# Tuning a helical minibinder against tcrA

The starting design was a three-helix minibinder set against transcriptional regulatory protein tcrA, from Bacillota.

Target sequence: MEKPFHLQELEARIRSLTRRKFVQNDICLKCGEIKFDTIKREAYAKEEPVPLTRKENGILEYLLINIGRPVSQEELIEHVWDAAADSFSGAIRVHMSSLRKKLKAKLGYDPIQNKVGEGYKIREKSDR

Starting binder: HNPYSSEEYRYYIRKTRELNQMLKDLFKEIVKIKSPLGAIDLLKEAIEIMKEMPYPDIKLLRRYEKELKKQKKIYEKMIAQ

This is the structural model for those sequences.
Amino acid sequence: MEKPFHLQELEARIRSLTRRKFVQNDICLKCGEIKFDTIKREAYAKEEPVPLTRKENGILEYLLINIGRPVSQEELIEHVWDAAADSFSGAIRVHMSSLRKKLKAKLGYDPIQNKVGEGYKIREKSDR
Amino acid sequence: HNPYSSEEYRYYIRKTRELNQMLKDLFKEIVKIKSPLGAIDLLKEAIEIMKEMPYPDIKLLRRYEKELKKQKKIYEKMIAQ
């Protein structure tokens, strides 16, 4: 028989999922000056198109779904690569670097923070 | 040998029923989500939660697993175009 503490932890996780559903109901995902149209699969920075590859689109979309928490390389592989038809094992750092460079070129700042040991997190304001 | 264990048992049963109802309500919202990748994210975590529950609603778990497969196929087709 499970202890009450364990059930409370499961309840908290379910409530967290319920709160996150609001972000995923929108056709366009937004974070500050970044917008991603999930149907057309088009990214914009400061209202200007940012041509991205399929992998870069997937990474950006997933980070926008998970605003406010770090996303590890393992989580990105599991959710972006495993959900895609082609298996691009490895090289996630190359795709992330390219995405960050393209966004920085349009925004004037890097909106993606790499929190060592935890993963990548998208933010509205990055000084560096 | 603890006479208070029946109260704990009733609490676990009641709470588990509550958690299953919360997951049932969540499923209704997940099927409305426009982003397949977003739906997949929520479905995967909900399935893991149900696998950790002592008395998960098995029919609901199977519905979650079926929807996850459906959304993965939708996502594959979407990015292939």
């Amino acid at each position: 028989m499970e202890k009450p503490f364990h059930l409370q932890e499961l309840e908290a996780r379910i409530r967290s999922l319920t709160r996150r559903k609001f972000v995923q109901n929108d056709i366009c995902l937004k974070c500050g000056e970044i917008k991603f149209d999930t149907i057309k699969r088009e990214a914009y920075a400061k209202e200007e198109p940012v041509p991205l590859t399929r992998k870069e689109n997937g990474i950006l979309e997933y980070l926008l779904i998970n605003i406010g928490r770090p996303v590890s390389q393992e989580e990105l592989i599991e959710h972006v690569w495993d959900a895609a038809a082609d298996s691009f094992s490895g090289a996630i750092r190359v795709h992330m670097s390219s995405l960050r460079k393209k966004l920085k070129a349009k925004l004037g700042y890097d909106p993606i923070q790499n929190k060592v040991g935890e993963g990548y997190k998208i933010r509205e304001k990055s000084d560096r | 040998h603890n006479p208070y264990s029946s109260e704990e048992y009733r609490y676990y049963i009641r709470k588990t029923r509550e958690l299953n109802q919360m997951l049932k309500d969540l499923f209704k919202e997940i099927v409305k989500i426009k982003s397949p990748l977003g739906a997949i994210d929520l479905l995967k975590e909900a399935i893991e939660i149900m696998k950790e529950m002592p008395y998960p609603d098995i029919k609901l778990l199977r519905r979650y697993e079926k929807e996850l497969k459906k959304q993965k196929k939708i996502y594959e087709k979407m990015i292939a175009q």

Binder helices 1 and 2 covered a hydrophobic strip formed by target L7, L10, I14 and L17. The start of helix 2 rested on target E61 and Y62, while helix 3 reached A83 through A85.

Every structure and binding outcome here was computed, not measured. Each round mutated the best binder so far, called the parent sequence.

## Round 1: Y12R

Binder Y12 lay against target K3, P4 and L7 and hydrogen-bonded to the K3 backbone. Y12R yielded a binder predicted to grip about as firmly as the parent sequence. Arginine kept only the L7 contact, suggesting that the others contributed little.

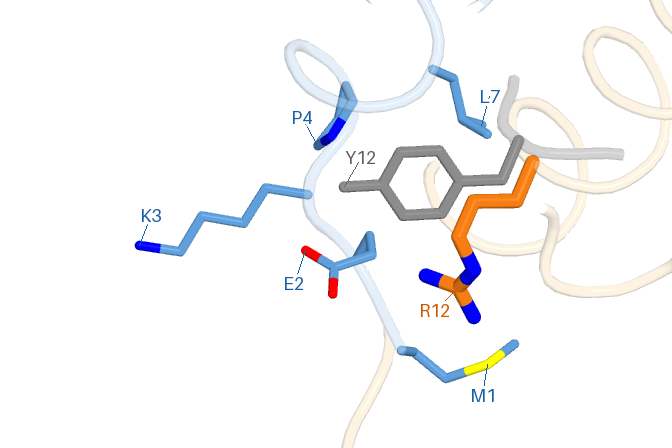
Y12R near target K3, P4 and L7, with the old side chain gray, the new one orange and target residues blue. Throughout, dashed lines are the polar contacts of just the one model drawn; the text counts only contacts that most of the models share.

## Round 2: L23I+E48D

Binder L23 touched target I14, and E48 grazed R13. After L23I+E48D, modelled binding stayed much as before. Both replacements preserved the original chemistry and partners.

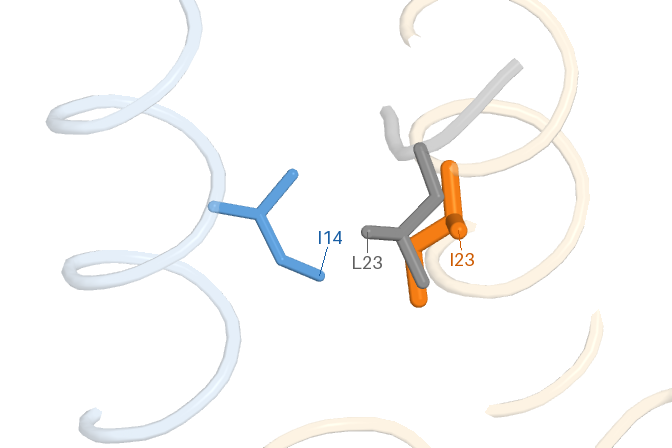
L23I beside target I14.

## Round 3: L37F+A46D

Binder L37 rested on target E61 and Y62, while A46 brushed L17. For the L37F+A46D variant, predicted affinity declined. The complex could not be modelled reliably. The ring may have been too bulky, or aspartate unwelcome beside hydrophobic L17.

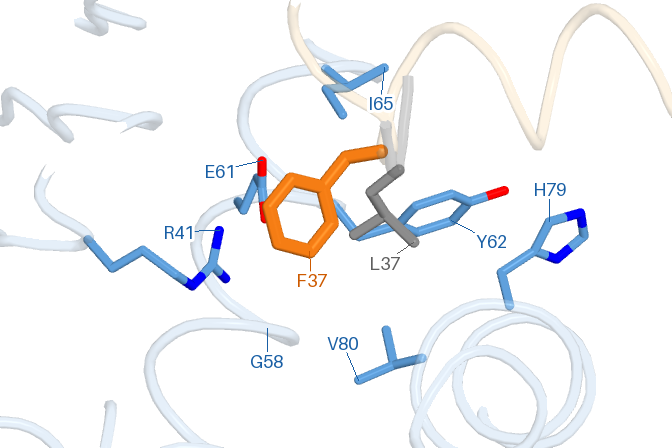
L37F, overlaid on the parent pose, near target E61, Y62 and I65.

## Round 4: E8Q+E45A

Binder E8 had no consistent partner, while E45 touched target L17 and formed a salt bridge with R20. E8Q+E45A made little difference to predicted complex formation. Q8 stayed unengaged and A45 retained only L17, so the bridge appeared dispensable.

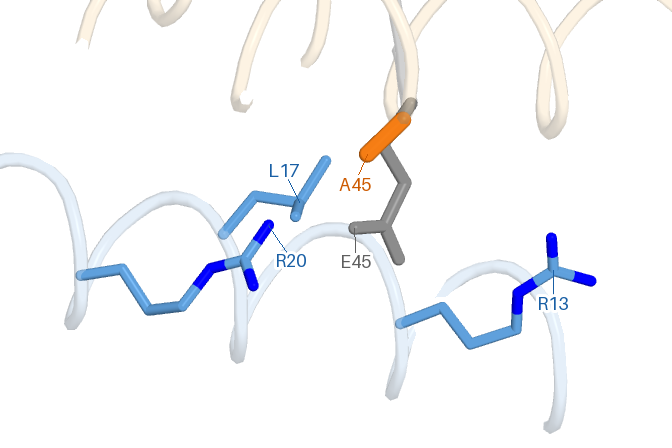
E45A near target R13, L17 and R20.

## Round 5: L42S+E45Y

Binder L42 nestled among target L17, R20, K21 and Q24, with E45 also meeting L17 and R20. With L42S+E45Y, the computed hold was essentially unchanged. Serine gave up most of its contact, while tyrosine lay against L17 and R20, possibly compensating.

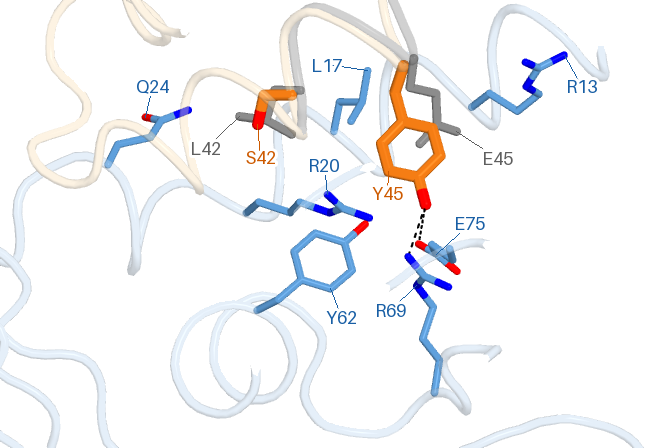
L42S+E45Y near target L17, R20 and Q24.

## Round 6: S35Y+E76K

Binder S35 touched target T38 and hydrogen-bonded to E61, while E76 leaned on A85. The prediction for S35Y+E76K was flat. Y35 kept both partners and added I65, and K76 formed a salt bridge with target D82. Contacts lost by binder Y12 and L37 may have offset these additions.

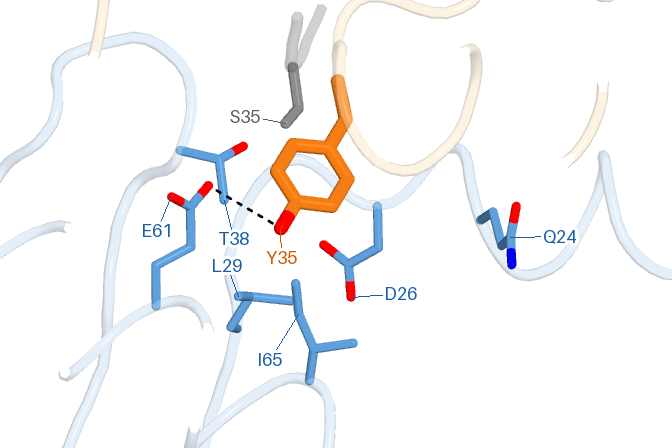
S35Y near target T38, E61 and I65.

## Round 7: L23M+E45Q

Binder L23 met target I14, and E45 met L17 and R20. L23M+E45Q produced a binder expected to grip about as firmly as its parent. Methionine still covered I14, and glutamine traded the R20 salt bridge for a hydrogen bond, apparently an adequate substitute.

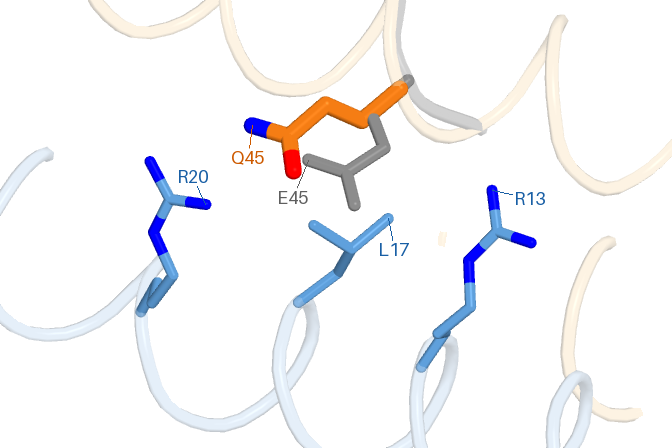
E45Q beside target L17 and R20.

## Round 8: E45A

This mutation alone removed the binder glutamate that touched target L17 and paired with R20. After E45A, the binder was predicted to bind much as before. Alanine still reached L17, reinforcing the inference that this position did not need a charge.

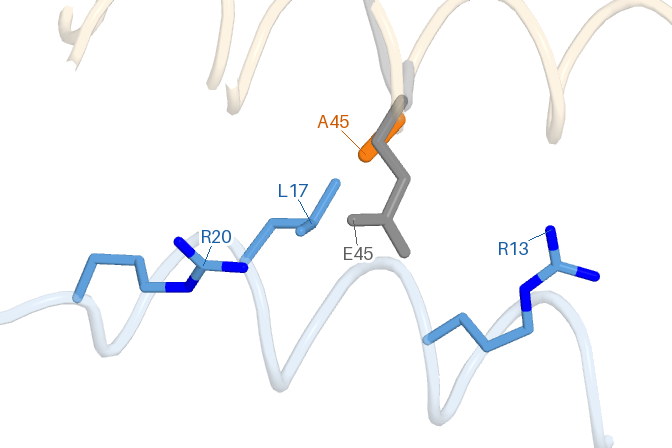
E45A with target R13, L17 and R20.

## Round 9: E29D

Binder E29 lay against target K21. For E29D, computed affinity held steady. The shorter aspartate found no regular partner, suggesting that the K21 contact was peripheral.

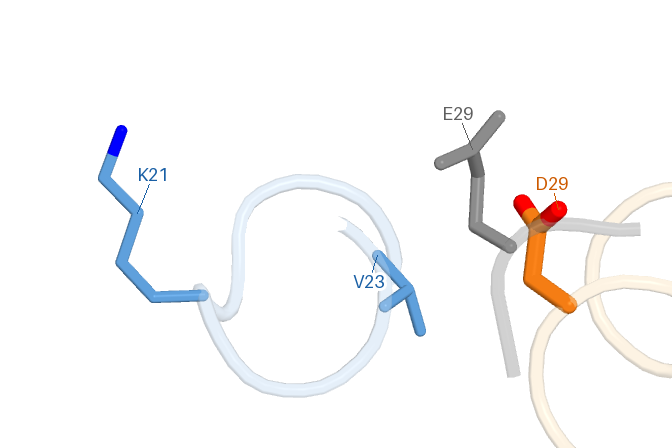
E29D near target K21 and V23.

## Round 10: K15N+S35K

Binder K15 touched target L7 and formed a salt bridge with E11, while S35 contacted T38 and E61. K15N+S35K meant a loss for predicted complex formation. No trustworthy binding arrangement emerged. Asparagine lacks lysine's charge and reach, but disruption of the loop by K35 was also plausible.

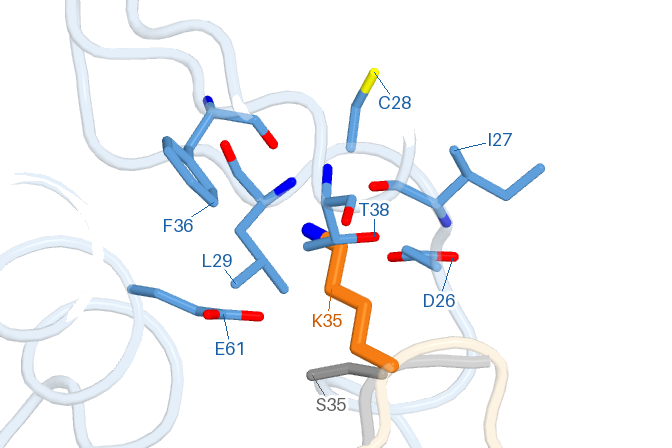
S35K, overlaid on the parent pose, near target D26, T38 and E61.

## Round 11: E48K+E76R

Binder E48 skimmed target R13, and E76 rested on A85. With E48K+E76R, the predicted hold tightened, and this variant became the parent sequence.

K48 remained marginal, but R76 stretched along target A83 through A85 and hydrogen-bonded to the backbone of D82 and A83. Binder K44 also gained a salt bridge with D82. Arginine suits exposed backbone carbonyls, making it a plausible contributor, although neither mutation was tested alone.

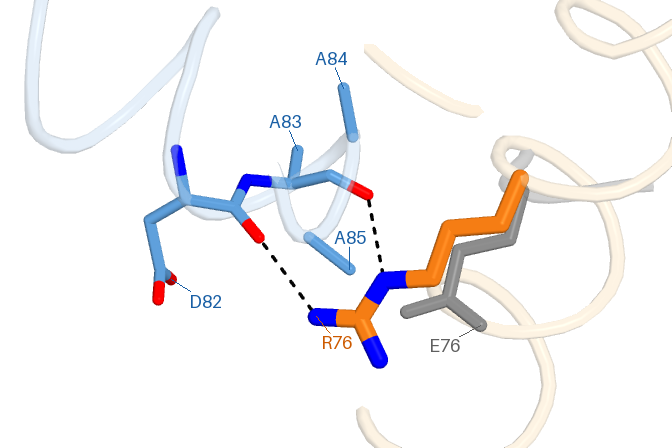
E76R beside target D82, A83, A84 and A85.

## Round 12: E29Y+I79V

Binder E29 touched target K21, while I79 touched A84 and made a backbone hydrogen bond to R54. For E29Y+I79V, predicted binding came out level with the new parent. Tyrosine kept K21, and valine kept the backbone bond but lost A84. Several binder links to target D82 also vanished, so they were probably not essential.

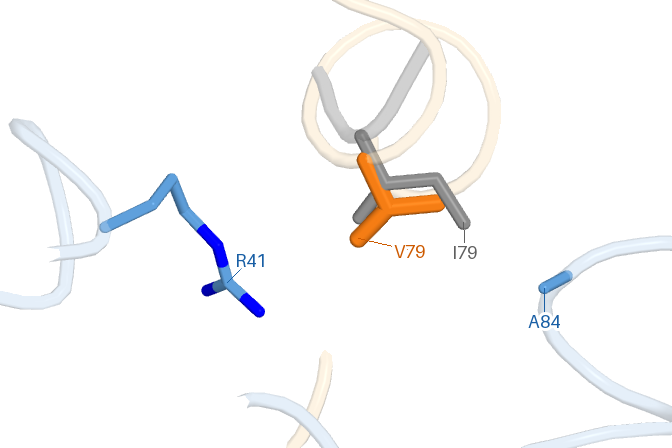
I79V near target R41 and A84.

## Round 13: K48Y+E52D

Binder K48 grazed target R13, while E52 lay on L10 and formed a salt bridge with R13. K48Y+E52D yielded a binder predicted to grip less firmly. Y48 remained marginal, and D52 kept the bridge but lost L10. Glutamate's extra length may have mattered, although binder K44 also lost its bonds to target E78 and D82.

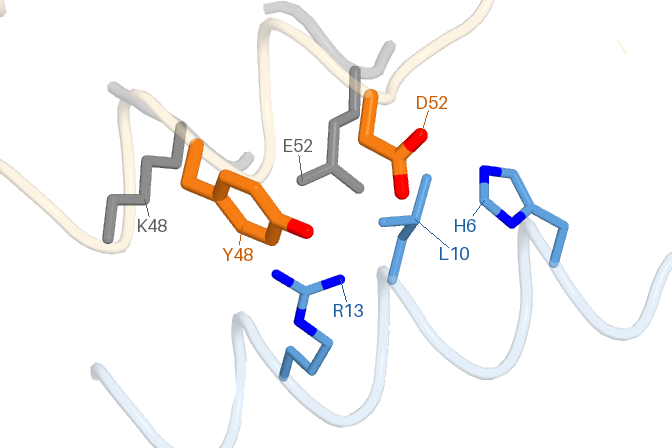
K48Y+E52D near target H6, L10 and R13.

## Round 14: D41S

Binder D41 formed a salt bridge with target R20 and pressed against Y62. After D41S, the binder was expected to bind tighter, and the mutation was carried forward.

Serine hydrogen-bonded to Y62, while binder E45 switched its salt bridge from target R13 back to R20. A small neutral hydroxyl may have suited this spot because it costs less to shield from water than a carboxylate.

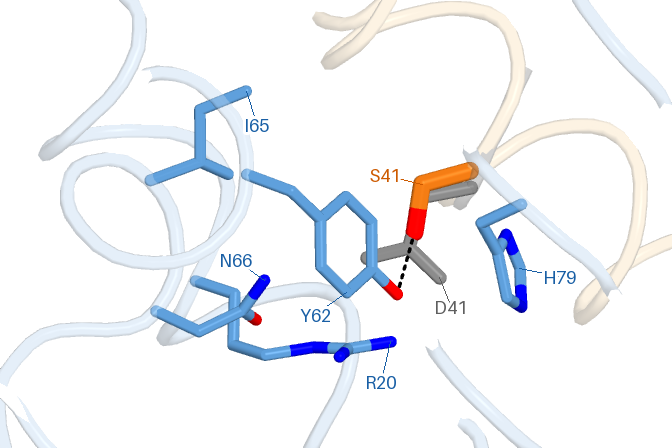
D41S near target R20, Y62 and H79.

## Round 15: E29P+R76Y

Binder E29 touched target K21, and R76 ran along D82 through A85. For E29P+R76Y, predicted affinity fell sharply.

P29 still touched K21. Y76 met D82 and hydrogen-bonded to the W81 backbone, abandoning the target's alanine stretch. Losing arginine's fit could explain the drop, but so could proline straining binder helix 1.

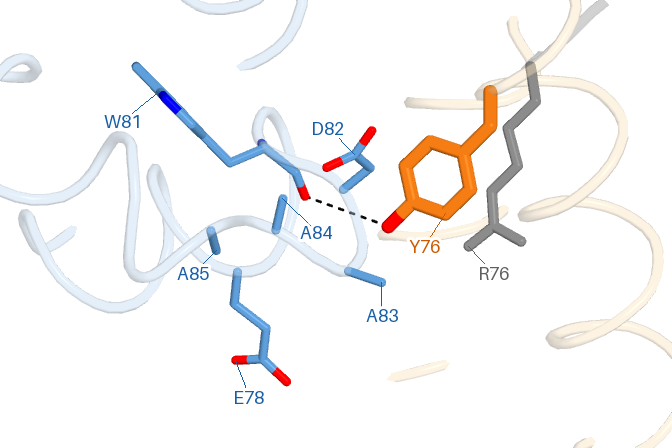
R76Y near target W81, D82 and A83 through A85.

## Round 16: S41P+A80L

Binder S41 hydrogen-bonded to target Y62, as did the A80 backbone to R54. S41P+A80L was a setback for modelled complex formation. Proline leaned on Y62 and H79 without hydrogen bonding, and L80 only brushed R54. Either missing bond could have contributed, as could proline distorting binder helix 2.

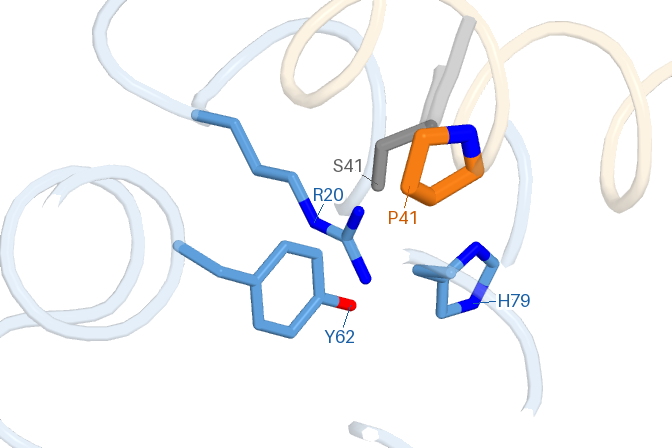
S41P near target R20, Y62 and H79.

## Round 17: M22L+M78L

Binder M22 touched target E11, I14 and R15, while M78 touched I39. With M22L+M78L, the computed hold tightened, and both mutations were kept.

L22 retained I14 and R15, L78 retained I39, and binder L19 gained contact with target L10. Leucine is less flexible than methionine and may have settled more readily, but these modest contact changes did not clearly explain the gain.

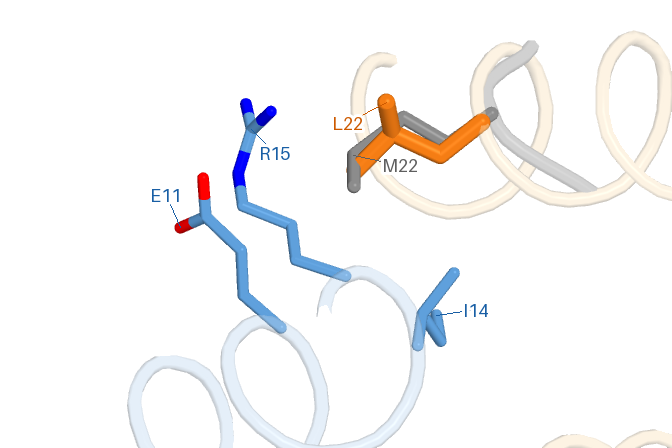
M22L beside target E11, I14 and R15.

## What this target wants from a binder

The best design combined M22L+D41S+E48K+E76R+M78L. It was predicted to bind far better than the start, with a confidently modelled interface.

Final binder: HNPYSSEEYRYYIRKTRELNQLLKDLFKEIVKIKSPLGAISLLKEAIKIMKEMPYPDIKLLRRYEKELKKQKKIYRKLIAQ

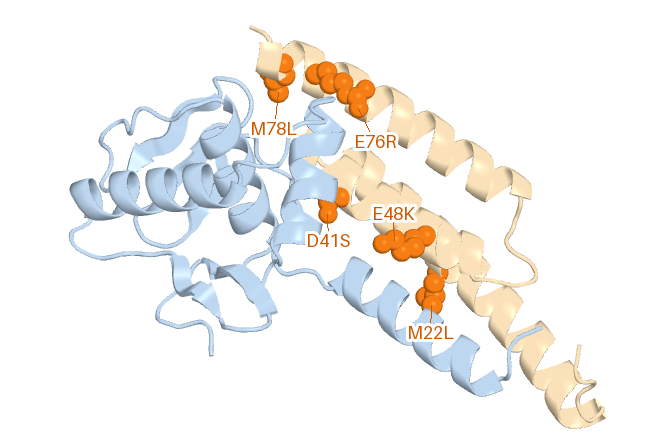
The final complex, with the target pale blue, the binder pale orange and mutated side chains as orange spheres.

The predictions favored hydrophobic cover for the target's L7 to L17 strip, supplied by binder L19, L22, L23, L26, L42 and I49. Along its border, binder K15 and E52 combined long side chains with charges complementary to target E11 and R13. Further out, binder L37 sat on target Y62 and I65, and L78 on I39.

The clearest preference was for serine over aspartate at binder position 41, beside target Y62 and R20, the only predicted gain traced to a single mutation. Arginine at 76 also looked well suited to the backbone of target D82 and A83. Binder positions 12, 23 and 45 tolerated substitution, and a salt bridge alone was a poor guide to predicted affinity.

The predictions argued against prolines at binder helix positions 29 and 41, shorter side chains at 15 and 52, tyrosine at 76, extra bulk at 37 and an acid at 46. Each warning came from a paired mutation, so the individual causes remain uncertain.